An exposed β-strand poses two chemical problems for a binder: its backbone needs hydrogen-bond partners, and its side chains need a complementary surface. At this site on enterobactin synthetase component F, from Enterobacteriaceae, the strand's side chains were largely hydrophobic, with polar and charged groups nearby.

Target sequence: MALAYALRERGVQPGDSVAVALPRSVFLTLALHGIVEAGAAWLPLDTGYPDDRLRMMLEDAQPKLLITTQAQLARFHDIPGMEYLCYSQPLTGQ

Starting nanobody (VHH): DVQLVESGGGLVQPGGSLRLSCAASGRTFSEYIMGWFRQAPGKAREFVVAIFPDGTTEDAVSLEGRFTISRDNAKNTVYLQINSLRPEDTAVYYCASSLILVRYRGKPTLLVEYWGQGTLVTVSS

Predicted starting complex, target first:
Amino acid sequence: MALAYALRERGVQPGDSVAVALPRSVFLTLALHGIVEAGAAWLPLDTGYPDDRLRMMLEDAQPKLLITTQAQLARFHDIPGMEYLCYSQPLTGQ
Amino acid sequence: DVQLVESGGGLVQPGGSLRLSCAASGRTFSEYIMGWFRQAPGKAREFVVAIFPDGTTEDAVSLEGRFTISRDNAKNTVYLQINSLRPEDTAVYYCASSLILVRYRGKPTLLVEYWGQGTLVTVSS
Repeated sequence: MALAYALRERGVQPGDSVAVALPRSVFLTLALHGIVEAGAAWLPLDTGYPDDRLRMMLEDAQPKLLITTQAQLARFHDIPGMEYLCYSQPLTGQ
Repeated sequence: DVQLVESGGGLVQPGGSLRLSCAASGRTFSEYIMGWFRQAPGKAREFVVAIFPDGTTEDAVSLEGRFTISRDNAKNTVYLQINSLRPEDTAVYYCASSLILVRYRGKPTLLVEYWGQGTLVTVSS
């Protein structure tokens, strides 16, 4: 519930896509549920993929927002115009 | 439950420097993004700078690098060094903690969970 609200405050609307670059964890599951509750489509980014592949996926899909962690942020930080929600670290909420 | 207490505010001359401190209570300090906001009289509270647990920082572009944040995880303390102070920097400065940093329309900010009480910085000639 709270994530879906935060997504809508940031301009995510039904029909938009939201990319997710989170490790396999309960937080990945919670992020996916929040995206669905906002009415958006989700684009999973496997953080094990090479940077070039992840950038191509983002370029192709042009998601409205990227949900990621501090550990992954540097891989995406320099993408022009990229909007994101960044959790403080991979173990947040553990 | 986290409590944040700022200190170090006061009166300074234009061009001077000031160092603010924020003492945090709670065992989860090392997991939090810490940051500073400020609120000038009659204006909305605005984001100044944030620091992640690993020391990575994000700052408001309009502040031209005059604001430097640091953290000491062993002491549960975050600091704000303010250099080249201008009268426009007069504001109440708030320490903040969050688990989430957002970038929206190119501007970073925090989804703040805990606020400090604030410390007043006055820059006058």

All structures, and all verdicts on whether binding rose, fell or held, were computed rather than measured. Numbering is sequential along each chain, not by an antibody scheme.

Initially, the nanobody's CDR3 loop paired with the strand, its Leu99, Leu101 and Arg103 making backbone hydrogen bonds with target Ser88, Cys86 and Tyr84, respectively. CDR1 and CDR2 lay around target Gln70 and Ser88. Each candidate carried substitutions in the current lead, the best nanobody so far.

## Candidate 1

D54N/E58K changed CDR2, where Asp54 hydrogen-bonded to target Gln70 and Glu58 grazed target Tyr84. The pair was predicted to improve binding and became the current lead. Asn54 rested against Gln70, while Lys58 only brushed the target. Removing two negative charges may have helped, but the contacts offered no clear explanation.

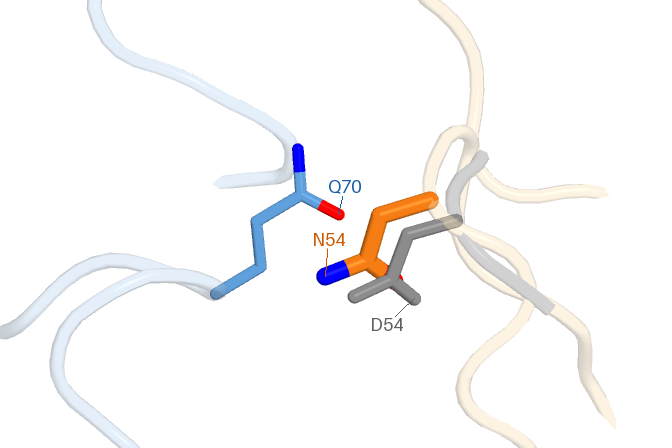
D54N beside target Gln70, with the old side chain gray, the new one orange and target residues blue. Each close-up shows one of several predicted models, with close polar atoms joined by dashes; some don't hold up in repeat predictions, and the text doesn't count them.

## Candidate 2

P53L/R105D replaced Pro53, lightly touching target Gln70, Ser88 and Gln89, and Arg105, whose backbone bonded to target Glu83. The candidate came out behind in the prediction. Leu53 met Gln89 and Asp105 kept the bond, but Asn54 lost its packing against Gln70. Lost proline rigidity or a carboxylate near Glu83 could have been responsible.

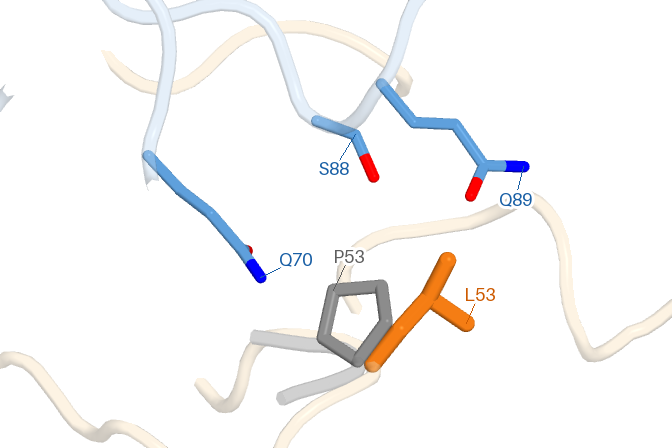
P53L with target Gln70, Ser88 and Gln89.

## Candidate 3

K58F/I100V altered the peripheral Lys58 along with Ile100, which lay against target Leu85 and Tyr87. The pair was predicted to be neutral and was not kept. Phe58 reached target Leu73, and valine, β-branched like isoleucine, preserved both contacts at position 100.

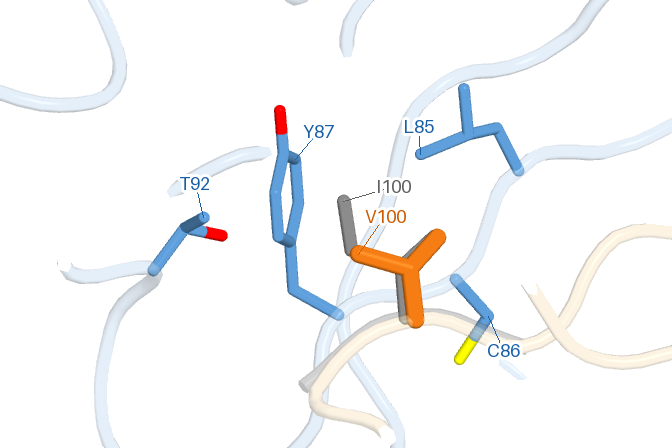
I100V with target Leu85, Cys86 and Tyr87.

## Candidate 4

I100L moved a branch in the side chain touching target Leu85 and Tyr87. It was inferior by the score. Leu100 kept both neighbors and added target Cys86, so shape probably mattered more than how many residues it touched.

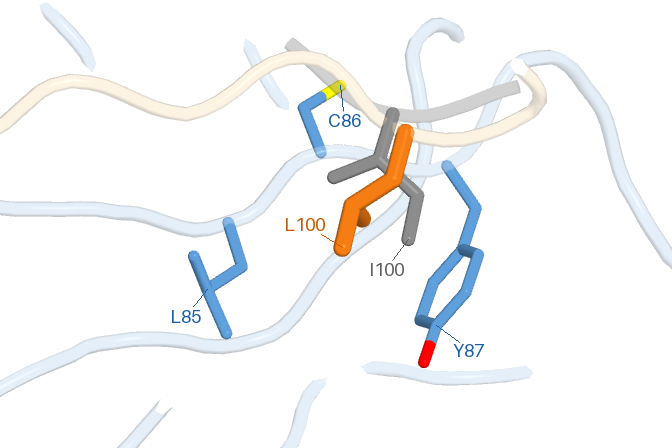
I100L beside target Leu85, Cys86 and Tyr87.

## Candidate 5

L99F/V102Y put aromatic rings in place of Leu99, backbone-paired with target Ser88, and Val102, which contacted target Arg10 and Leu85. Binding was predicted to be severely impaired, and the nanobody could not be placed reliably. Either ring may have crowded the paired strands.

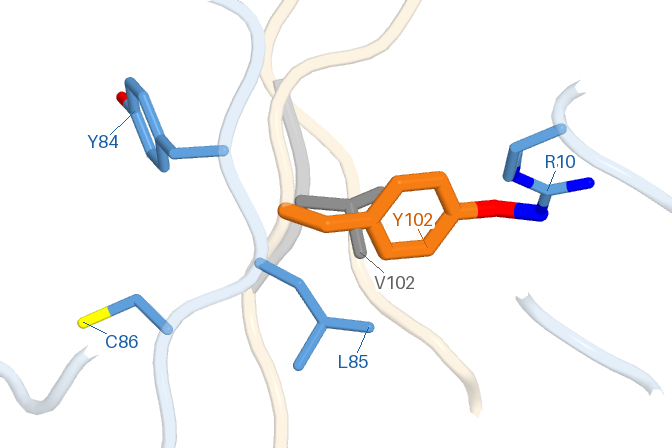
V102Y with target Arg10, Tyr84 and Leu85.

## Candidate 6

Y104R exchanged a tyrosine resting on target Arg10 for arginine. The model rated this candidate less likely to bind. Arg104 only skimmed target Glu9, Arg10 and Glu83, suggesting that useful packing had been traded for a positive charge near another.

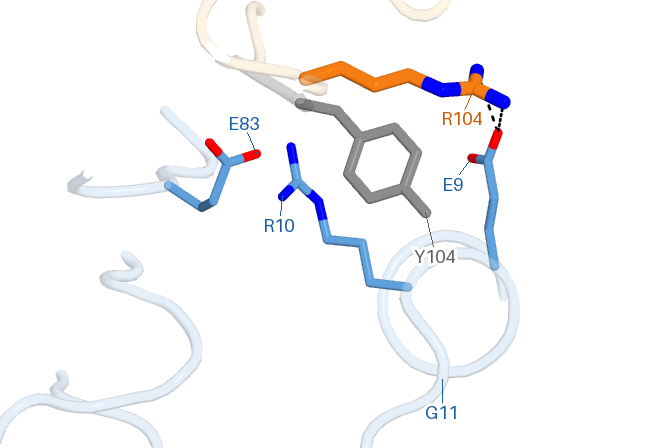
Y104R among target Glu9, Arg10 and Glu83.

## Candidate 7

L99I swapped isomers at the residue backbone-bonded to target Ser88. The prediction was about level, and the current lead stayed. Ile99 kept the bond, which did not involve its side chain.

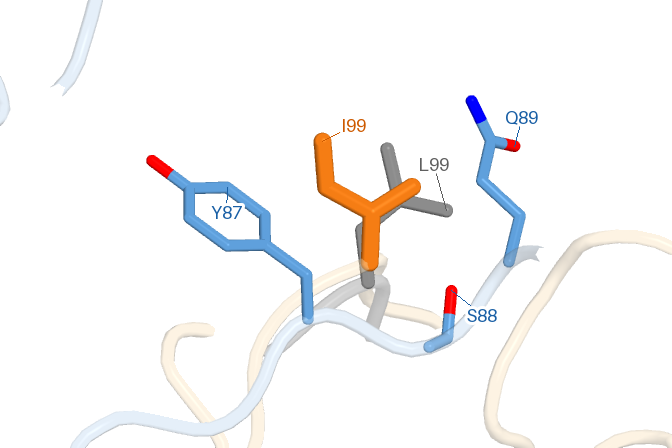
L99I with target Tyr87, Ser88 and Gln89.

## Candidate 8

N54H/R103K replaced Asn54, lying against target Gln70, and Arg103, which paired and packed with target Tyr84 and bonded to the backbone of target His77. The candidate was comparable by the score and was set aside. Of these contacts only the His77 bond disappeared, so it seemed dispensable here.

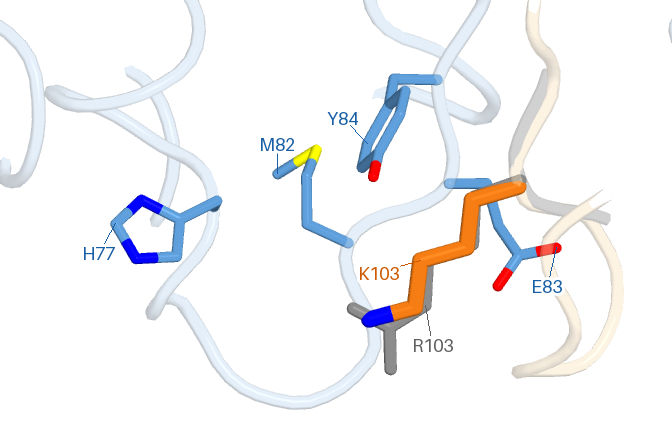
R103K near target His77, Glu83 and Tyr84.

## Candidate 9

Y32V shrank a CDR1 residue that scarcely reached target Ser88. Predicted binding held steady, and the current lead kept its tyrosine. Val32 was equally marginal, suggesting that the ring contributed little to the interface.

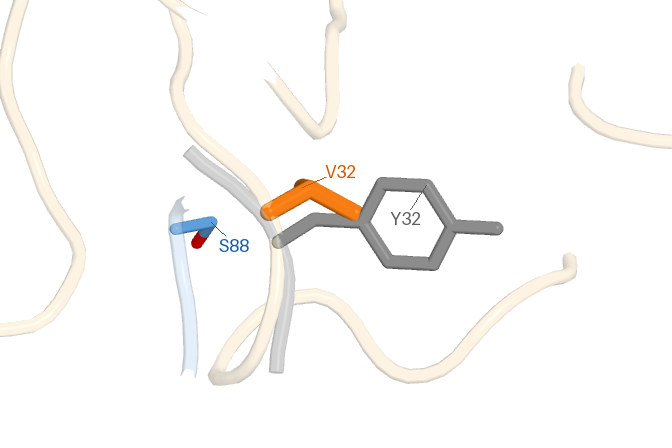
Y32V near target Ser88.

## Candidate 10

L101R/R105K changed Leu101, which leaned on target Tyr84 while pairing with target Cys86, and Arg105, backbone-bonded to target Glu83. It came out far behind in the prediction, with no dependable bound structure. Putting charge into a hydrophobic contact at 101 seemed the likelier cause, though neither substitution was tested alone.

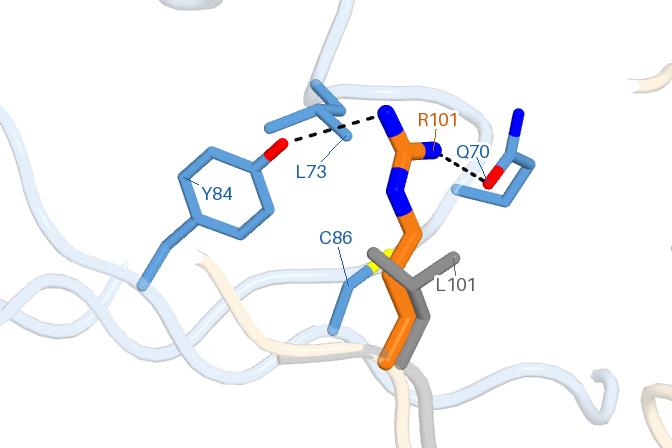
L101R among target Gln70, Leu73, Tyr84 and Cys86.

## Candidate 11

L101M/G106R replaced the same leucine beside target Tyr84 and Cys86, plus Gly106, whose backbone bonded to target Glu83. The pair was predicted to be deleterious, and its placement was uncertain. Methionine may have fitted less well, or the loop may have needed glycine's flexibility.

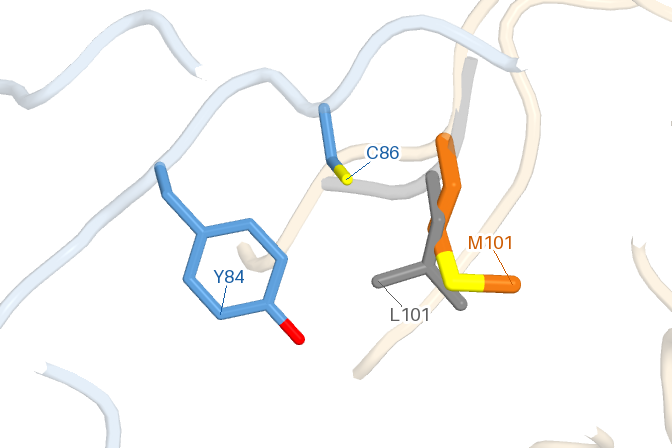
L101M with target Tyr84 and Cys86.

## Candidate 12

I33L altered a CDR1 side chain in contact with target Ser88. It was about as likely to bind, by the model, and was not adopted. Leu33 made the same contact, which apparently accepted either shape.

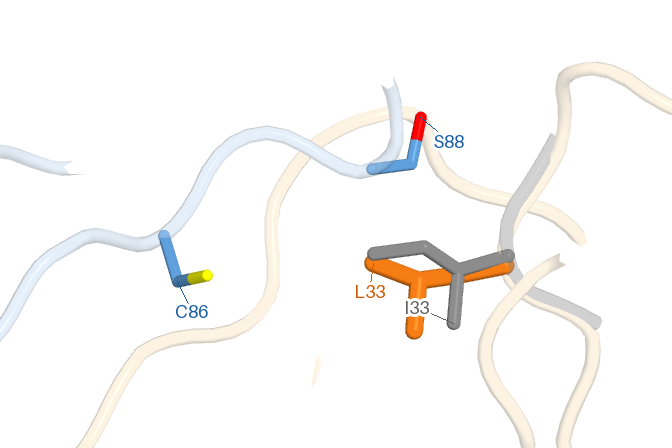
I33L near target Cys86 and Ser88.

## Candidate 13

I100T introduced a hydroxyl where Ile100 met target Leu85 and Tyr87. This was predicted to impair binding. Thr100 retained Leu85 but lost Tyr87. Since similarly sized valine had been tolerated in candidate 3, polarity was the probable liability.

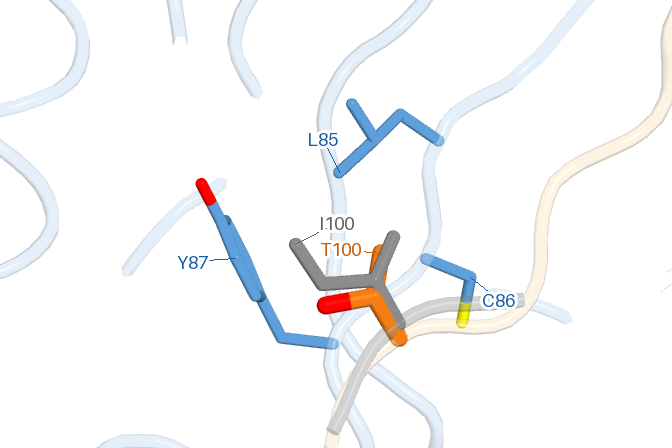
I100T with target Leu85, Cys86 and Tyr87.

## Candidate 14

I100F/Y104R enlarged the residue on target Leu85 and Tyr87 and replaced the tyrosine on target Arg10. The pair was superior by the score and became the current lead.

Phe100 kept both contacts and extended to target Leu3, Ala6 and Phe27, a hydrophobic patch on the helices. Arg104 sat close to the like-charged Arg10, and neighboring bonds shifted, with Arg103 losing its backbone pairing to target Tyr84. Because Y104R alone had been unfavorable, the ring's reach probably supplied the gain.

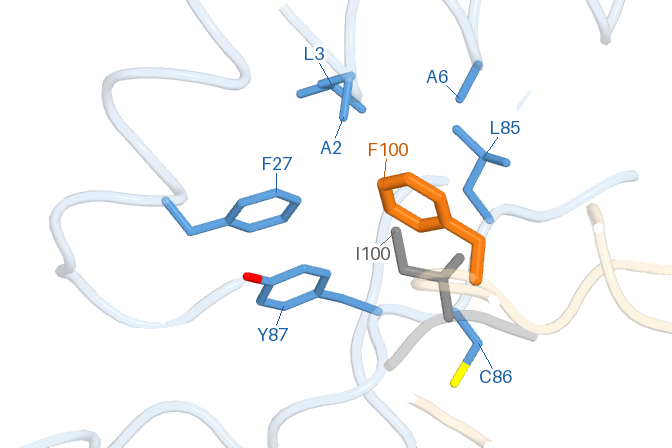
I100F among target Leu3, Ala6, Phe27, Leu85 and Tyr87.

## Candidate 15

T56S/V102I trimmed Thr56, now against target Gln70, and lengthened Val102, against target Arg10 and Leu85. It came out ahead in the prediction, and both substitutions were carried forward. Ser56 hydrogen-bonded to Gln70, while Ile102 kept valine's partners. The new bond, fuller packing or both could have contributed.

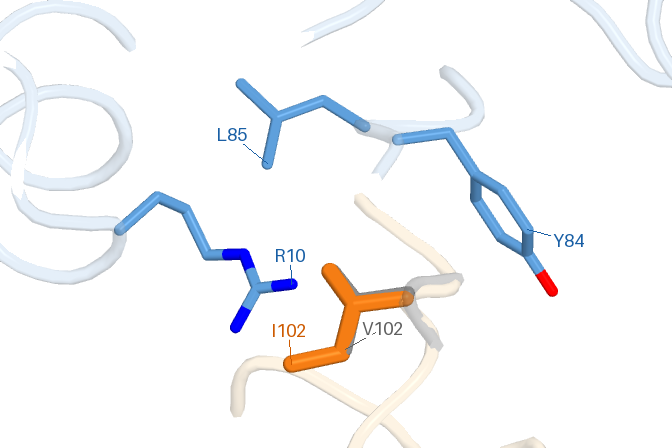
V102I with target Arg10, Tyr84 and Leu85.

## Candidate 16

L99Q/L101D put an amide and a carboxylate in place of the leucines paired with target Ser88 and Cys86. The candidate was far less likely to bind, by the model, and no reliable complex emerged. These polar groups, particularly aspartate, were plausibly costly to remove from water.

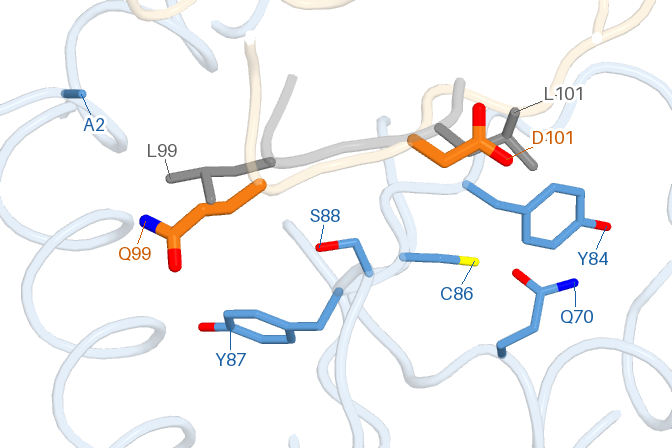
L99Q/L101D near target Tyr84, Cys86, Tyr87 and Ser88.

## Candidate 17

L99I again changed the leucine backbone-bonded to target Ser88. It was predicted to be beneficial and entered the current lead. Ile99 kept the bond and added packing against target Tyr87, while Ile102 gained contact with target Glu83. The same substitution had been neutral in candidate 7, so intervening changes may have repositioned the loop to suit isoleucine.

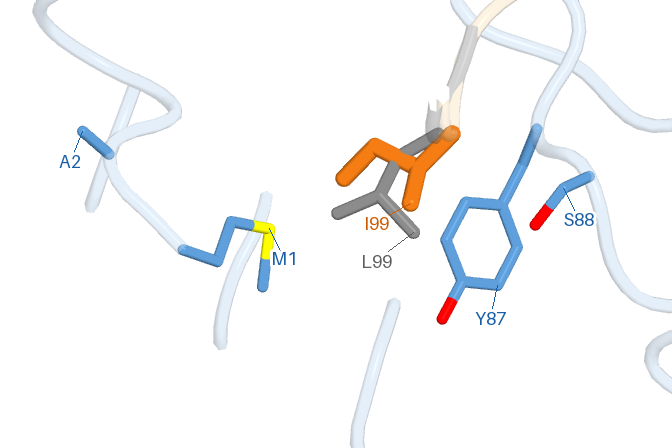
L99I with target Met1, Ala2, Tyr87 and Ser88.

## Candidate 18

Y32F/F100L changed Tyr32, which had no persistent target contact, and Phe100, which touched target Leu3, Phe27, Leu85 and Tyr87. The result was greatly inferior by the score, with no trustworthy binding geometry. Given the earlier tolerance at position 32, losing the ring at 100 was the likelier cause.

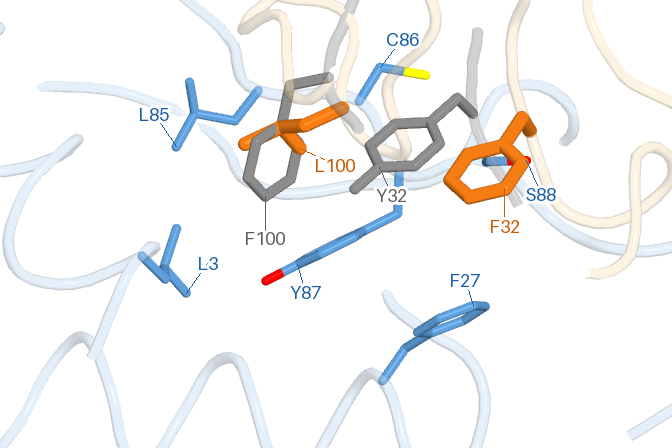
Y32F/F100L with target Leu3, Phe27, Leu85, Tyr87 and Ser88.

## Candidate 19

F100M/R105K replaced that same ring bridging the target's strand and helices, along with Arg105, which now grazed target Asp78. The pair was predicted to be strongly deleterious. Met100 touched target Leu85 and Tyr87 but missed Leu3 and Phe27, and the nanobody's Ile99 and Leu101 also lost packing. Lys105 remained marginal, again suggesting that the ring mattered most.

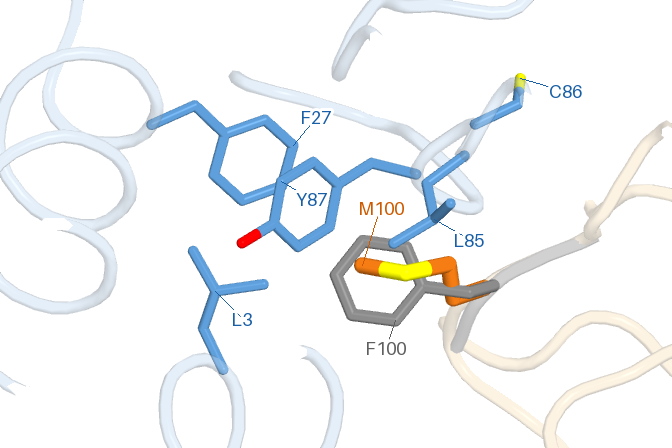
F100M among target Leu3, Phe27, Leu85 and Tyr87.

## What the predictions favored

Candidate 17 was the best overall, carrying D54N/T56S/E58K/L99I/I100F/V102I/Y104R. It came out far ahead of the starting nanobody in the prediction, with a confidently modelled interface.

Final sequence: DVQLVESGGGLVQPGGSLRLSCAASGRTFSEYIMGWFRQAPGKAREFVVAIFPNGSTKDAVSLEGRFTISRDNAKNTVYLQINSLRPEDTAVYYCASSIFLIRRRGKPTLLVEYWGQGTLVTVSS

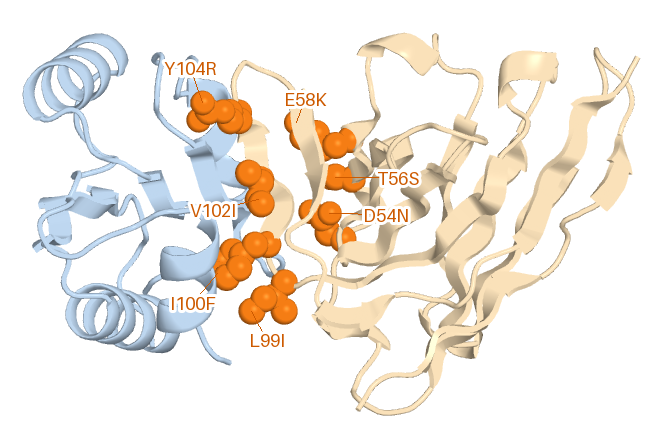
The final complex, with the target pale blue, the nanobody pale orange and side chains differing from the start as orange spheres.

The predictions favored a CDR3 whose backbone at 99, 101 and 103 paired with target Ser88, Cys86 and Tyr84, all three bonds being present in the final model. Along it they preferred hydrophobic side chains of particular shapes: isoleucine at 99 and 102, leucine at 101, and phenylalanine at 100 to reach target Leu3 and Phe27. Polar residues suited the margins, where Asn54 and Ser56 hydrogen-bonded to target Gln70 and Arg103 formed a salt bridge with target Asp78. Nanobody positions 32, 33 and 58 appeared more permissive, and Arg104 was never shown to help by itself.

The predictions disfavored leucine or threonine at 100. They also went against candidates with methionine at 100 or 101, charge at 101, glutamine at 99, or aromatic rings at 99 and 102, although each of those changes came paired with another substitution.